Fitting a Minibinder to a Campylobacter Lysozyme

The binding site on this Campylobacter lysozyme poses a problem of mixed chemistry. Its largely helical surface sets leucines, a tyrosine and a proline among glutamates, lysines and neutral polar residues. A binder must cover nonpolar atoms while leaving the neighboring charges either in water or beside a suitable partner.

Target sequence: MTHLSNDGQNLLKNIEKLRLKPYNDQNGKEITSYVKGATIGYGHLIGQNEWDLYKNGITLQEADKLFKSDLLPFENAVKNSINSSLAQNEFDALVILCFNIGIDNFKNSFVAKIINGEKTGYKTLKEAWMAWNKSQNKVMQGLINRRNAEYKLYIQGGYEKW

Starting binder, 80 residues: MKYEDLSPENQKLADAFTEKVKKIFGGDSPLSGIKVAAQTEEGFELVYDMIMEQFEDNAVLAYFLSSVLYKARLAWRAKQ

Predicted starting complex, target first:
């Protein structure tokens, strides 16, 4: 349970679509100068001080290693935030959620609190999970689809694309 | 994350690791081994695998060292 399974990794790679050239994560367009939101690989956010390293793109091998390294903090966050043992599919679902909503949001989430047996303002784990459905204060169907797939993975297994 | 952000124990472990890589790949500076390794696919893969194996239970340090290795790879490639 210390690492996202191969099936979980493949699911994320399919959704976080590989880009070998930098692009703007808000509109998907390739960029030639740094902007806030500059992204490369399988969803790797480029820091402003890193632009010169990434501006000419990366190889597939470099993207694969970057992806696996980028997963480490998220895997660690799930491992350290959840007090109970997790089956592989449960761990995978939580890492996939954490990867999308961010470590601080996951650590403080009602999803994590409910799994740890804490009382929350949500009636069910599903409601807490499905609440993570907005980007820039707008409800996004893509996030709803993702949350549903993650929740199904958590409850019953099955690595369904969204 | 910067070296200075690491705990003293993790700094010690990072120093020991970079010295180990320096003994394998050579050079005159603390990061010379990582920089040399990063110049080939074989060296890059070897050091990456060393990091992940040695620091399987230390995600903070595994992330830091793999980031150093990855940046050394990109910096070398940018000069080609």
């Amino acid at each position: 349970m210390t690492h996202l399974s191969n099936d979980g990794q493949n699911l994320l790679k399919n959704i976080e679509k590989l880009r070998l050239k930098p692009y703007n994560d808000q509109n998907g367009k390739e960029i030639t100068s740094y902007v806030k939101g500059a992204t490369i690989g399988y969803g790797h956010l480029i820091g402003q001080n890193e632009w010169d390293l990434y501006k000419n793109g990366i190889t597939l091998q470099e993207a694969d290693k970057l992806f696996k390294s980028d997963l480490l903090p998220f895997e660690n966050a799930v491992k350290n935030s959840i007090n109970s043992s997790l089956a592989q599919n449960e761990f995978d679902a939580l890492v996939i959620l954490c990867f999308n909503i961010g470590i601080d949001n996951f650590k403080n989430s009602f999803v994590a609190k409910i799994i740890n047996g804490e009382k929350t303002g949500y009636k069910t784990l599903k409601e807490a999970w499905m609440a993570w459905n907005k980007s820039q204060n707008k409800v996004m169907q893509g996030l709803i689809n993702r949350r549903n797939a993650e929740y199904k993975l958590y409850i019953q297994g099955g690595y369904e694309k969204w | 994350m910067k070296y200075e952000d690491l705990s003293p124990e993790n700094q010690k472990l990072a120093d020991a690791f970079t010295e180990k890589v320096k003994k394998i790949f050579g050079g005159d500076s603390p990061l010379s081994g990582i920089k040399v390794a990063a110049q080939t696919e074989e060296g890059f893969e070897l050091v990456y695998d060393m990091i992940m194996e040695q620091f399987e239970d230390n995600a903070v340090l595994a992330y830091f060292l793999s980031s150093v290795l990855y940046k050394a790879r990109l910096a070398w490639r940018a000069k080609q």

All structures and binding outcomes here come from computation, and none has been measured. The binder meets the target through its third and fourth helices. Each mutant makes one replacement in the working design, the best sequence so far, and is compared with it. Only a favored replacement is carried forward.

Mutant 1. L to K at position 74 is strongly disfavored by the calculation. In helix 4, the leucine rests against target L53 and Y54, whereas the lysine mutant cannot be placed reliably on the target. Bringing a charge into this nonpolar patch is probably costly.

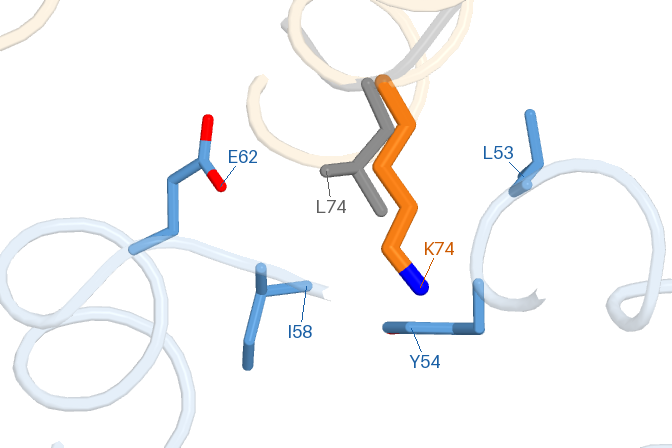
L to K at position 74, overlaid on the earlier pose, with the old side chain gray, the new one orange and target L53, Y54, I58 and E62 blue. Throughout, dashed lines are the polar contacts of just the one model drawn; the description keeps to bonds found in a majority of the models.

Mutant 2. R to K at position 77 is far inferior by the score. This helix 4 arginine forms a salt bridge with target E62 and a hydrogen bond to the backbone of target G57. With lysine, no dependable complex emerges. The charge is unchanged, which suggests that arginine's reach and branched hydrogen-bonding group are needed to serve both partners.

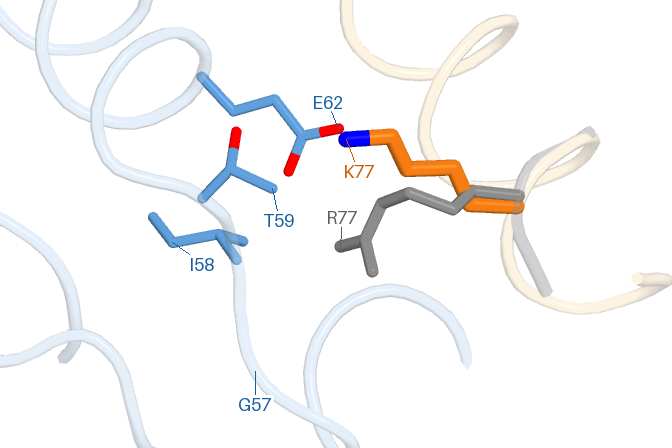
R to K at position 77, overlaid on the earlier pose near target G57, T59 and E62.

Mutant 3. The calculation heavily disfavors Y to H at position 63. The tyrosine extends from helix 4 across target S69, L72 and P73, while the mutant's placement is uncertain. Histidine's smaller, more polar ring may cover this patch poorly.

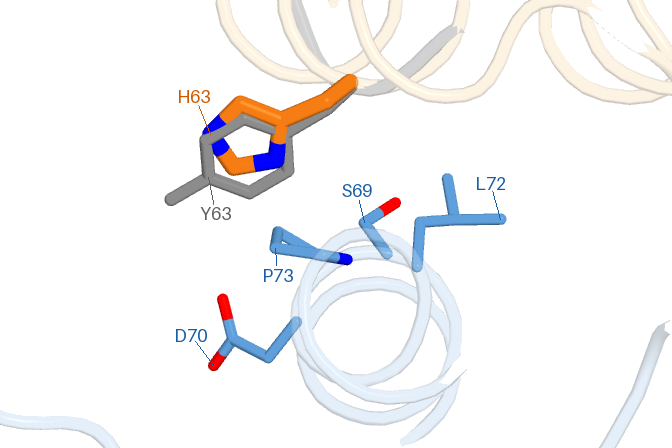
Y to H at position 63, overlaid on the earlier pose near target S69, L72 and P73.

Mutant 4. Y to F at position 48 is strongly favored by the calculation. The tyrosine, in helix 3, lies against target K65. Phenylalanine keeps that contact and adds target K68, while binder F44 gains contact with target E62. Lysine has a long hydrocarbon stem beneath its charge, and a ring without a hydroxyl may settle better against these stems. F48 joins the working design.

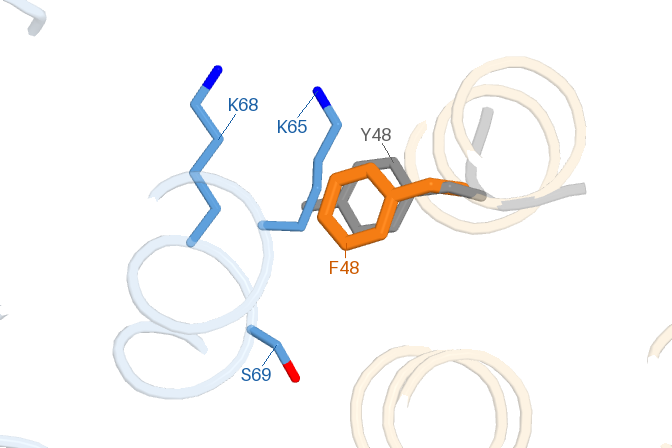
Y to F at position 48, beside target K65, K68 and S69.

Mutant 5. R to L at position 73 is much inferior by the score. The helix 4 arginine forms a salt bridge with target E62, whereas leucine touches target K65 instead. Other contacts shift: binder E41 and Y70 gain target K65, but binder E41 and F44 no longer pack against target Q61. The new contacts apparently cannot repay the lost charge pair and packing.

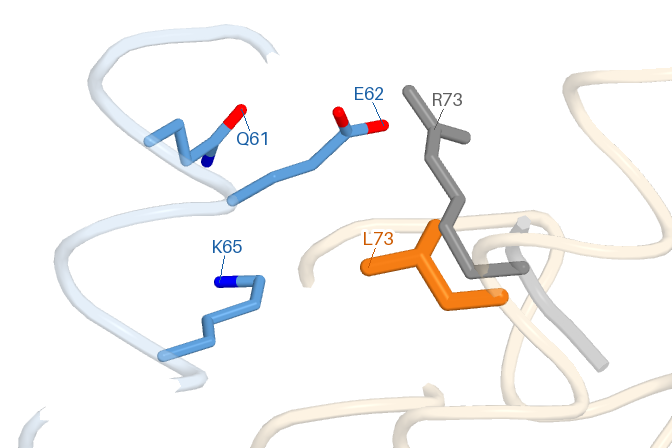
R to L at position 73, beside target Q61, E62 and K65.

Mutant 6. R to A at position 73 is also strongly disfavored. Alanine makes no lasting target contact, and binder F44 loses target Q61 and E62, as it does in the leucine mutant. Since a small and a bulky nonpolar residue both fare poorly, the missing salt bridge is the likely common cause.

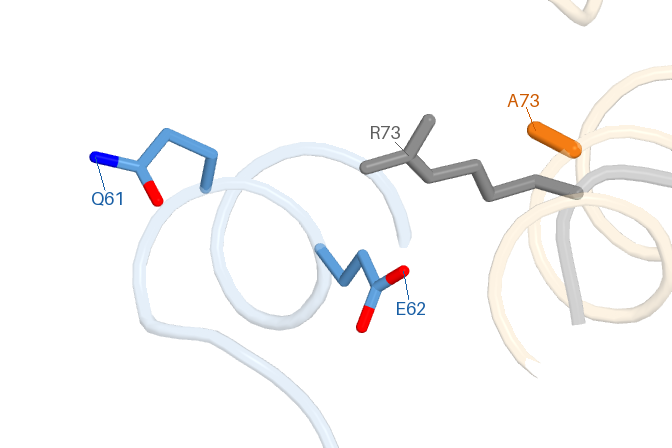
R to A at position 73, beside target Q61 and E62.

Mutant 7. With L to W at position 74, the design is far inferior by the score. Leucine's fit against target L53 and Y54 gives way to an uncertain binding mode. Tryptophan is largely nonpolar but much bigger, so size and shape seem to matter here along with polarity.

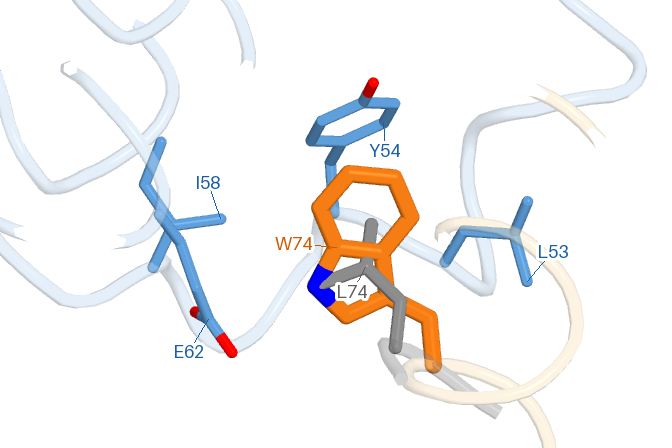
L to W at position 74, near target L53, Y54, I58 and E62.

Mutant 8. S to M at position 66 is heavily disfavored by the calculation. The helix 4 serine hydrogen bonds to target S69, which methionine merely touches. Binder E56 gains contact with target T2, while binder F44 loses target E62. A long side chain may crowd this spot as well as removing the hydrogen bond.

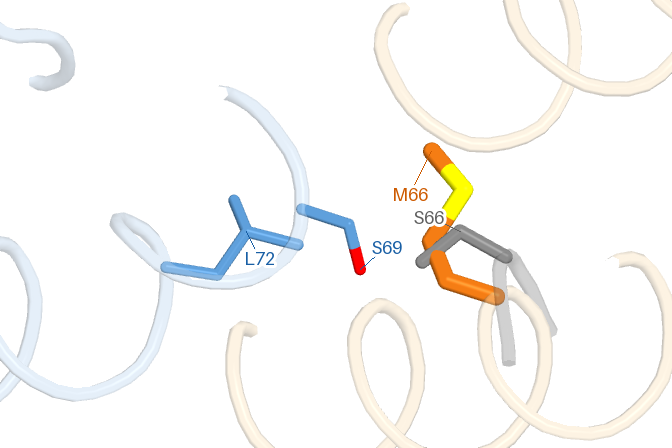
S to M at position 66, near target S69 and L72.

Mutant 9. By the score, E to K at position 41 is greatly inferior. This helix 3 glutamate lies against target Q61 and hydrogen bonds to it through the binder backbone. Lysine could in principle keep that bond, yet the mutant has no reliable placement, so the contacts alone do not explain the result. Repulsion from target K65 is one possibility.

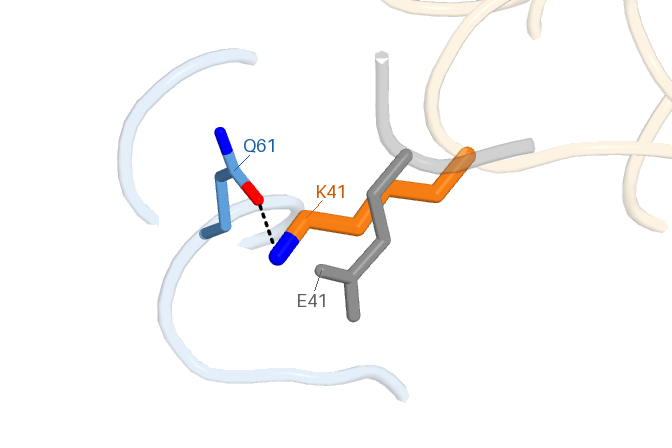
E to K at position 41, next to target Q61.

Mutant 10. F to Q at position 44 is strongly disfavored. From helix 3, the ring covers target Q61, E62 and K65, but with glutamine the model finds no convincing complex. A flexible amide is probably a poor substitute for a flat face against the carbon portions of these polar residues.

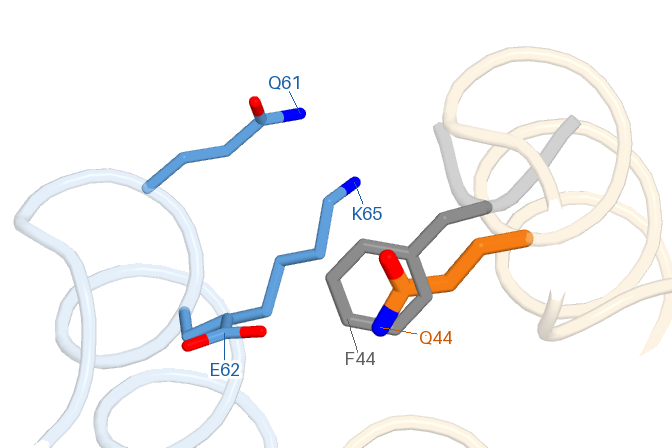
F to Q at position 44, with target Q61, E62 and K65.

Mutant 11. F to E at position 48 is far inferior by the score. Phenylalanine contacts target K65 and K68, and although glutamate complements their charge, the mutant cannot be positioned with confidence. Together with mutant 4, this suggests that position 48 uses the lysines as a nonpolar surface.

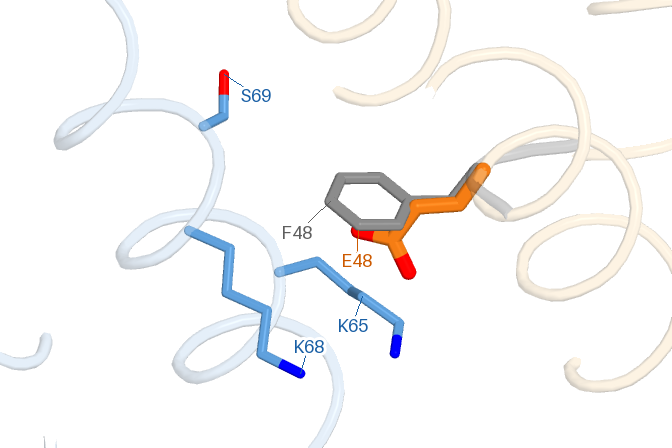
F to E at position 48, overlaid on the earlier pose near target K65, K68 and S69.

Mutant 12. The calculation strongly disfavors Y to E at position 70. The helix 4 tyrosine contacts target Y54, E62 and L66 and hydrogen bonds to the E62 backbone. The mutant yields no trustworthy arrangement, plausibly because it puts a negative charge beside both a leucine and another glutamate.

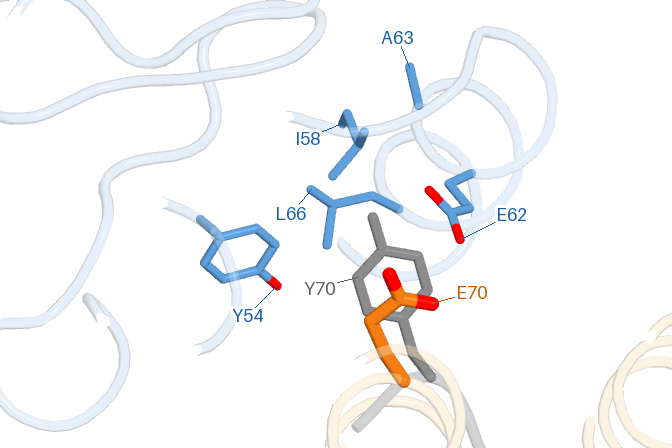
Y to E at position 70, with target Y54, E62 and L66.

Mutant 13. E to Q at position 45 is much inferior by the score. In helix 3, the glutamate hydrogen bonds to target Q61 and forms a salt bridge with target K65. Glutamine touches and hydrogen bonds to K65, but both it and binder F44 lose Q61. Because the two side chains are nearly equal in size, the lost charge is the probable cause.

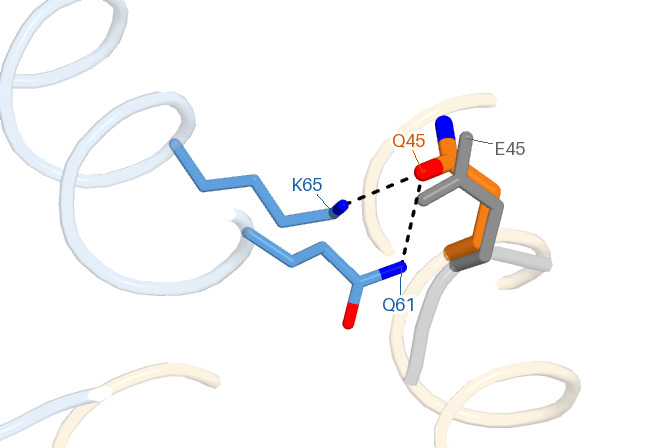
E to Q at position 45, beside target Q61 and K65.

Mutant 14. M to L at position 52 is heavily disfavored by the calculation. The methionine reaches from helix 3 to target L72, while the leucine mutant has no well-defined binding mode. Both residues are nonpolar, and the contacts offer no clear explanation, although a shorter, branched chain may fit less readily.

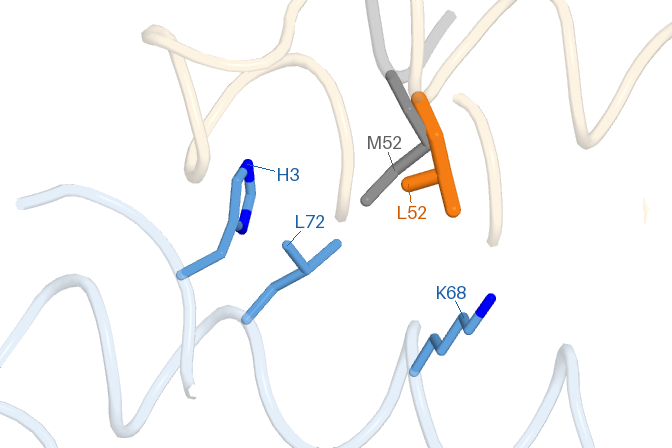
M to L at position 52, near target H3, K68 and L72.

Mutant 15. E to D at position 45 is superior by the score. Aspartate retains the hydrogen bond to target Q61 and the salt bridge with target K65, and here it also packs against that lysine. Unlike glutamine it preserves the charge, and its shorter chain may give up less freedom on binding. The working design now carries D45 and F48.

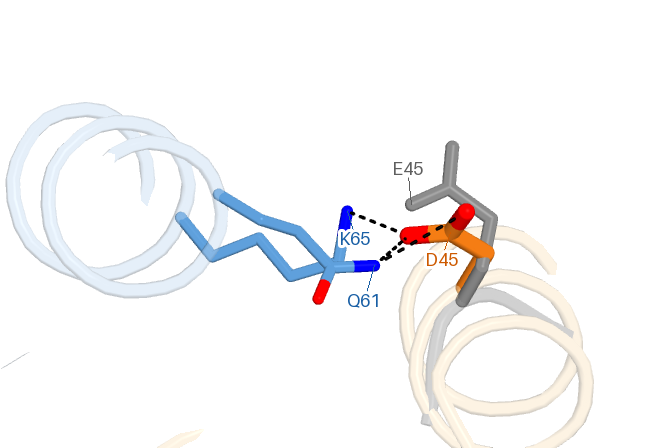
E to D at position 45, beside target Q61 and K65.

Mutant 16. Y to I at position 70 is strongly favored by the calculation. Isoleucine gives up tyrosine's contacts with target Y54 and E62, including the hydrogen bond, but keeps target L66 and adds target K65. Binder L74 now reaches target E62. A compact nonpolar residue may let the helices sit together better, without the charge introduced in mutant 12. I70 joins the working design.

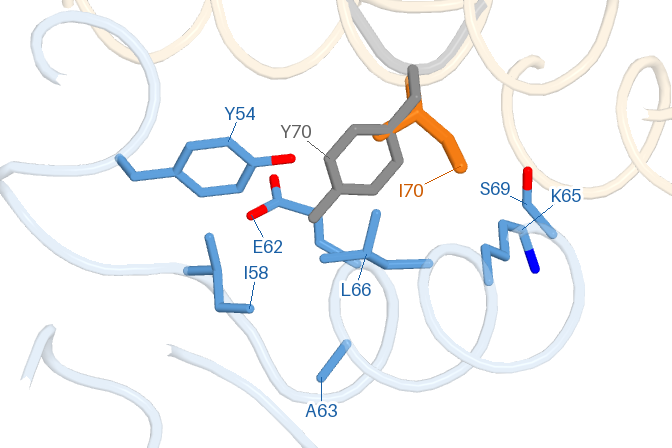
Y to I at position 70, with target Y54, E62, K65 and L66.

Mutant 17. L to K at position 74, repeated in this new background, is far inferior by the score. Lysine still touches target L53 and hydrogen bonds to the backbone of target G57, but it loses leucine's contacts with target Y54 and E62. Distant contacts also shift: binder E56 gains hydrogen bonds to target H3 and N76, while binder A59 and A62 lose their packing. The added polar bonds apparently do not make up for the nonpolar fit.

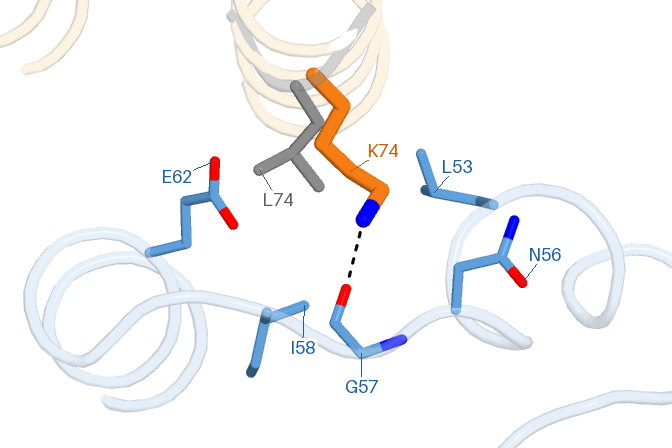
L to K at position 74, with the old binder overlaid on the new pose near target L53, G57 and E62.

The best design overall combines E to D at position 45, Y to F at position 48 and Y to I at position 70. It is far superior to the start by the score, and its interface is predicted with confidence.

Final binder: MKYEDLSPENQKLADAFTEKVKKIFGGDSPLSGIKVAAQTEEGFDLVFDMIMEQFEDNAVLAYFLSSVLIKARLAWRAKQ

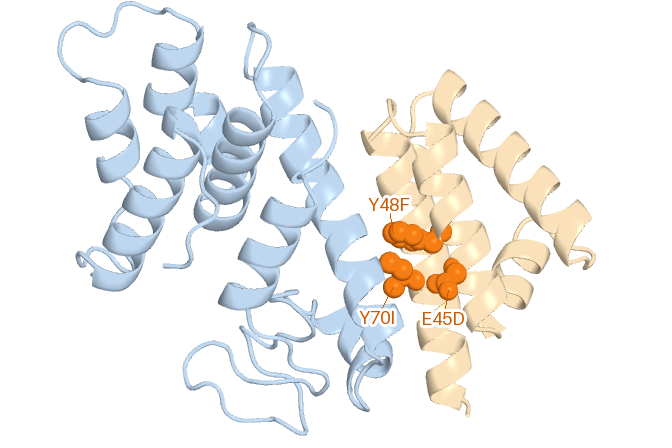
The final complex, with the target pale blue, the binder pale orange and side chains that differ from the start as orange spheres.

Against this target, the predictions favor well-fitted nonpolar side chains bordered by specific charge pairs. On binder helix 3, they favor phenylalanines at 44 and 48 against the stretch from target Q61 to K68, and methionine at 52 against target L72. On helix 4, they favor tyrosine at 63 over target L72 and P73, isoleucine at 70 against target K65 and L66, and leucine at 74 against target L53 and Y54.

Among the binder's polar positions, the predictions favor glutamate over lysine at 41, a short acid at 45 for target Q61 and K65, serine at 66 for target S69, and arginines at 73 and 77 for target E62. They disfavor charged or more polar residues at the packing positions, extra bulk at 66 or 74, and neutral residues at 45 or 73. Even conservative replacements, such as leucine at 52 or lysine at 77, are predicted to bind much less well.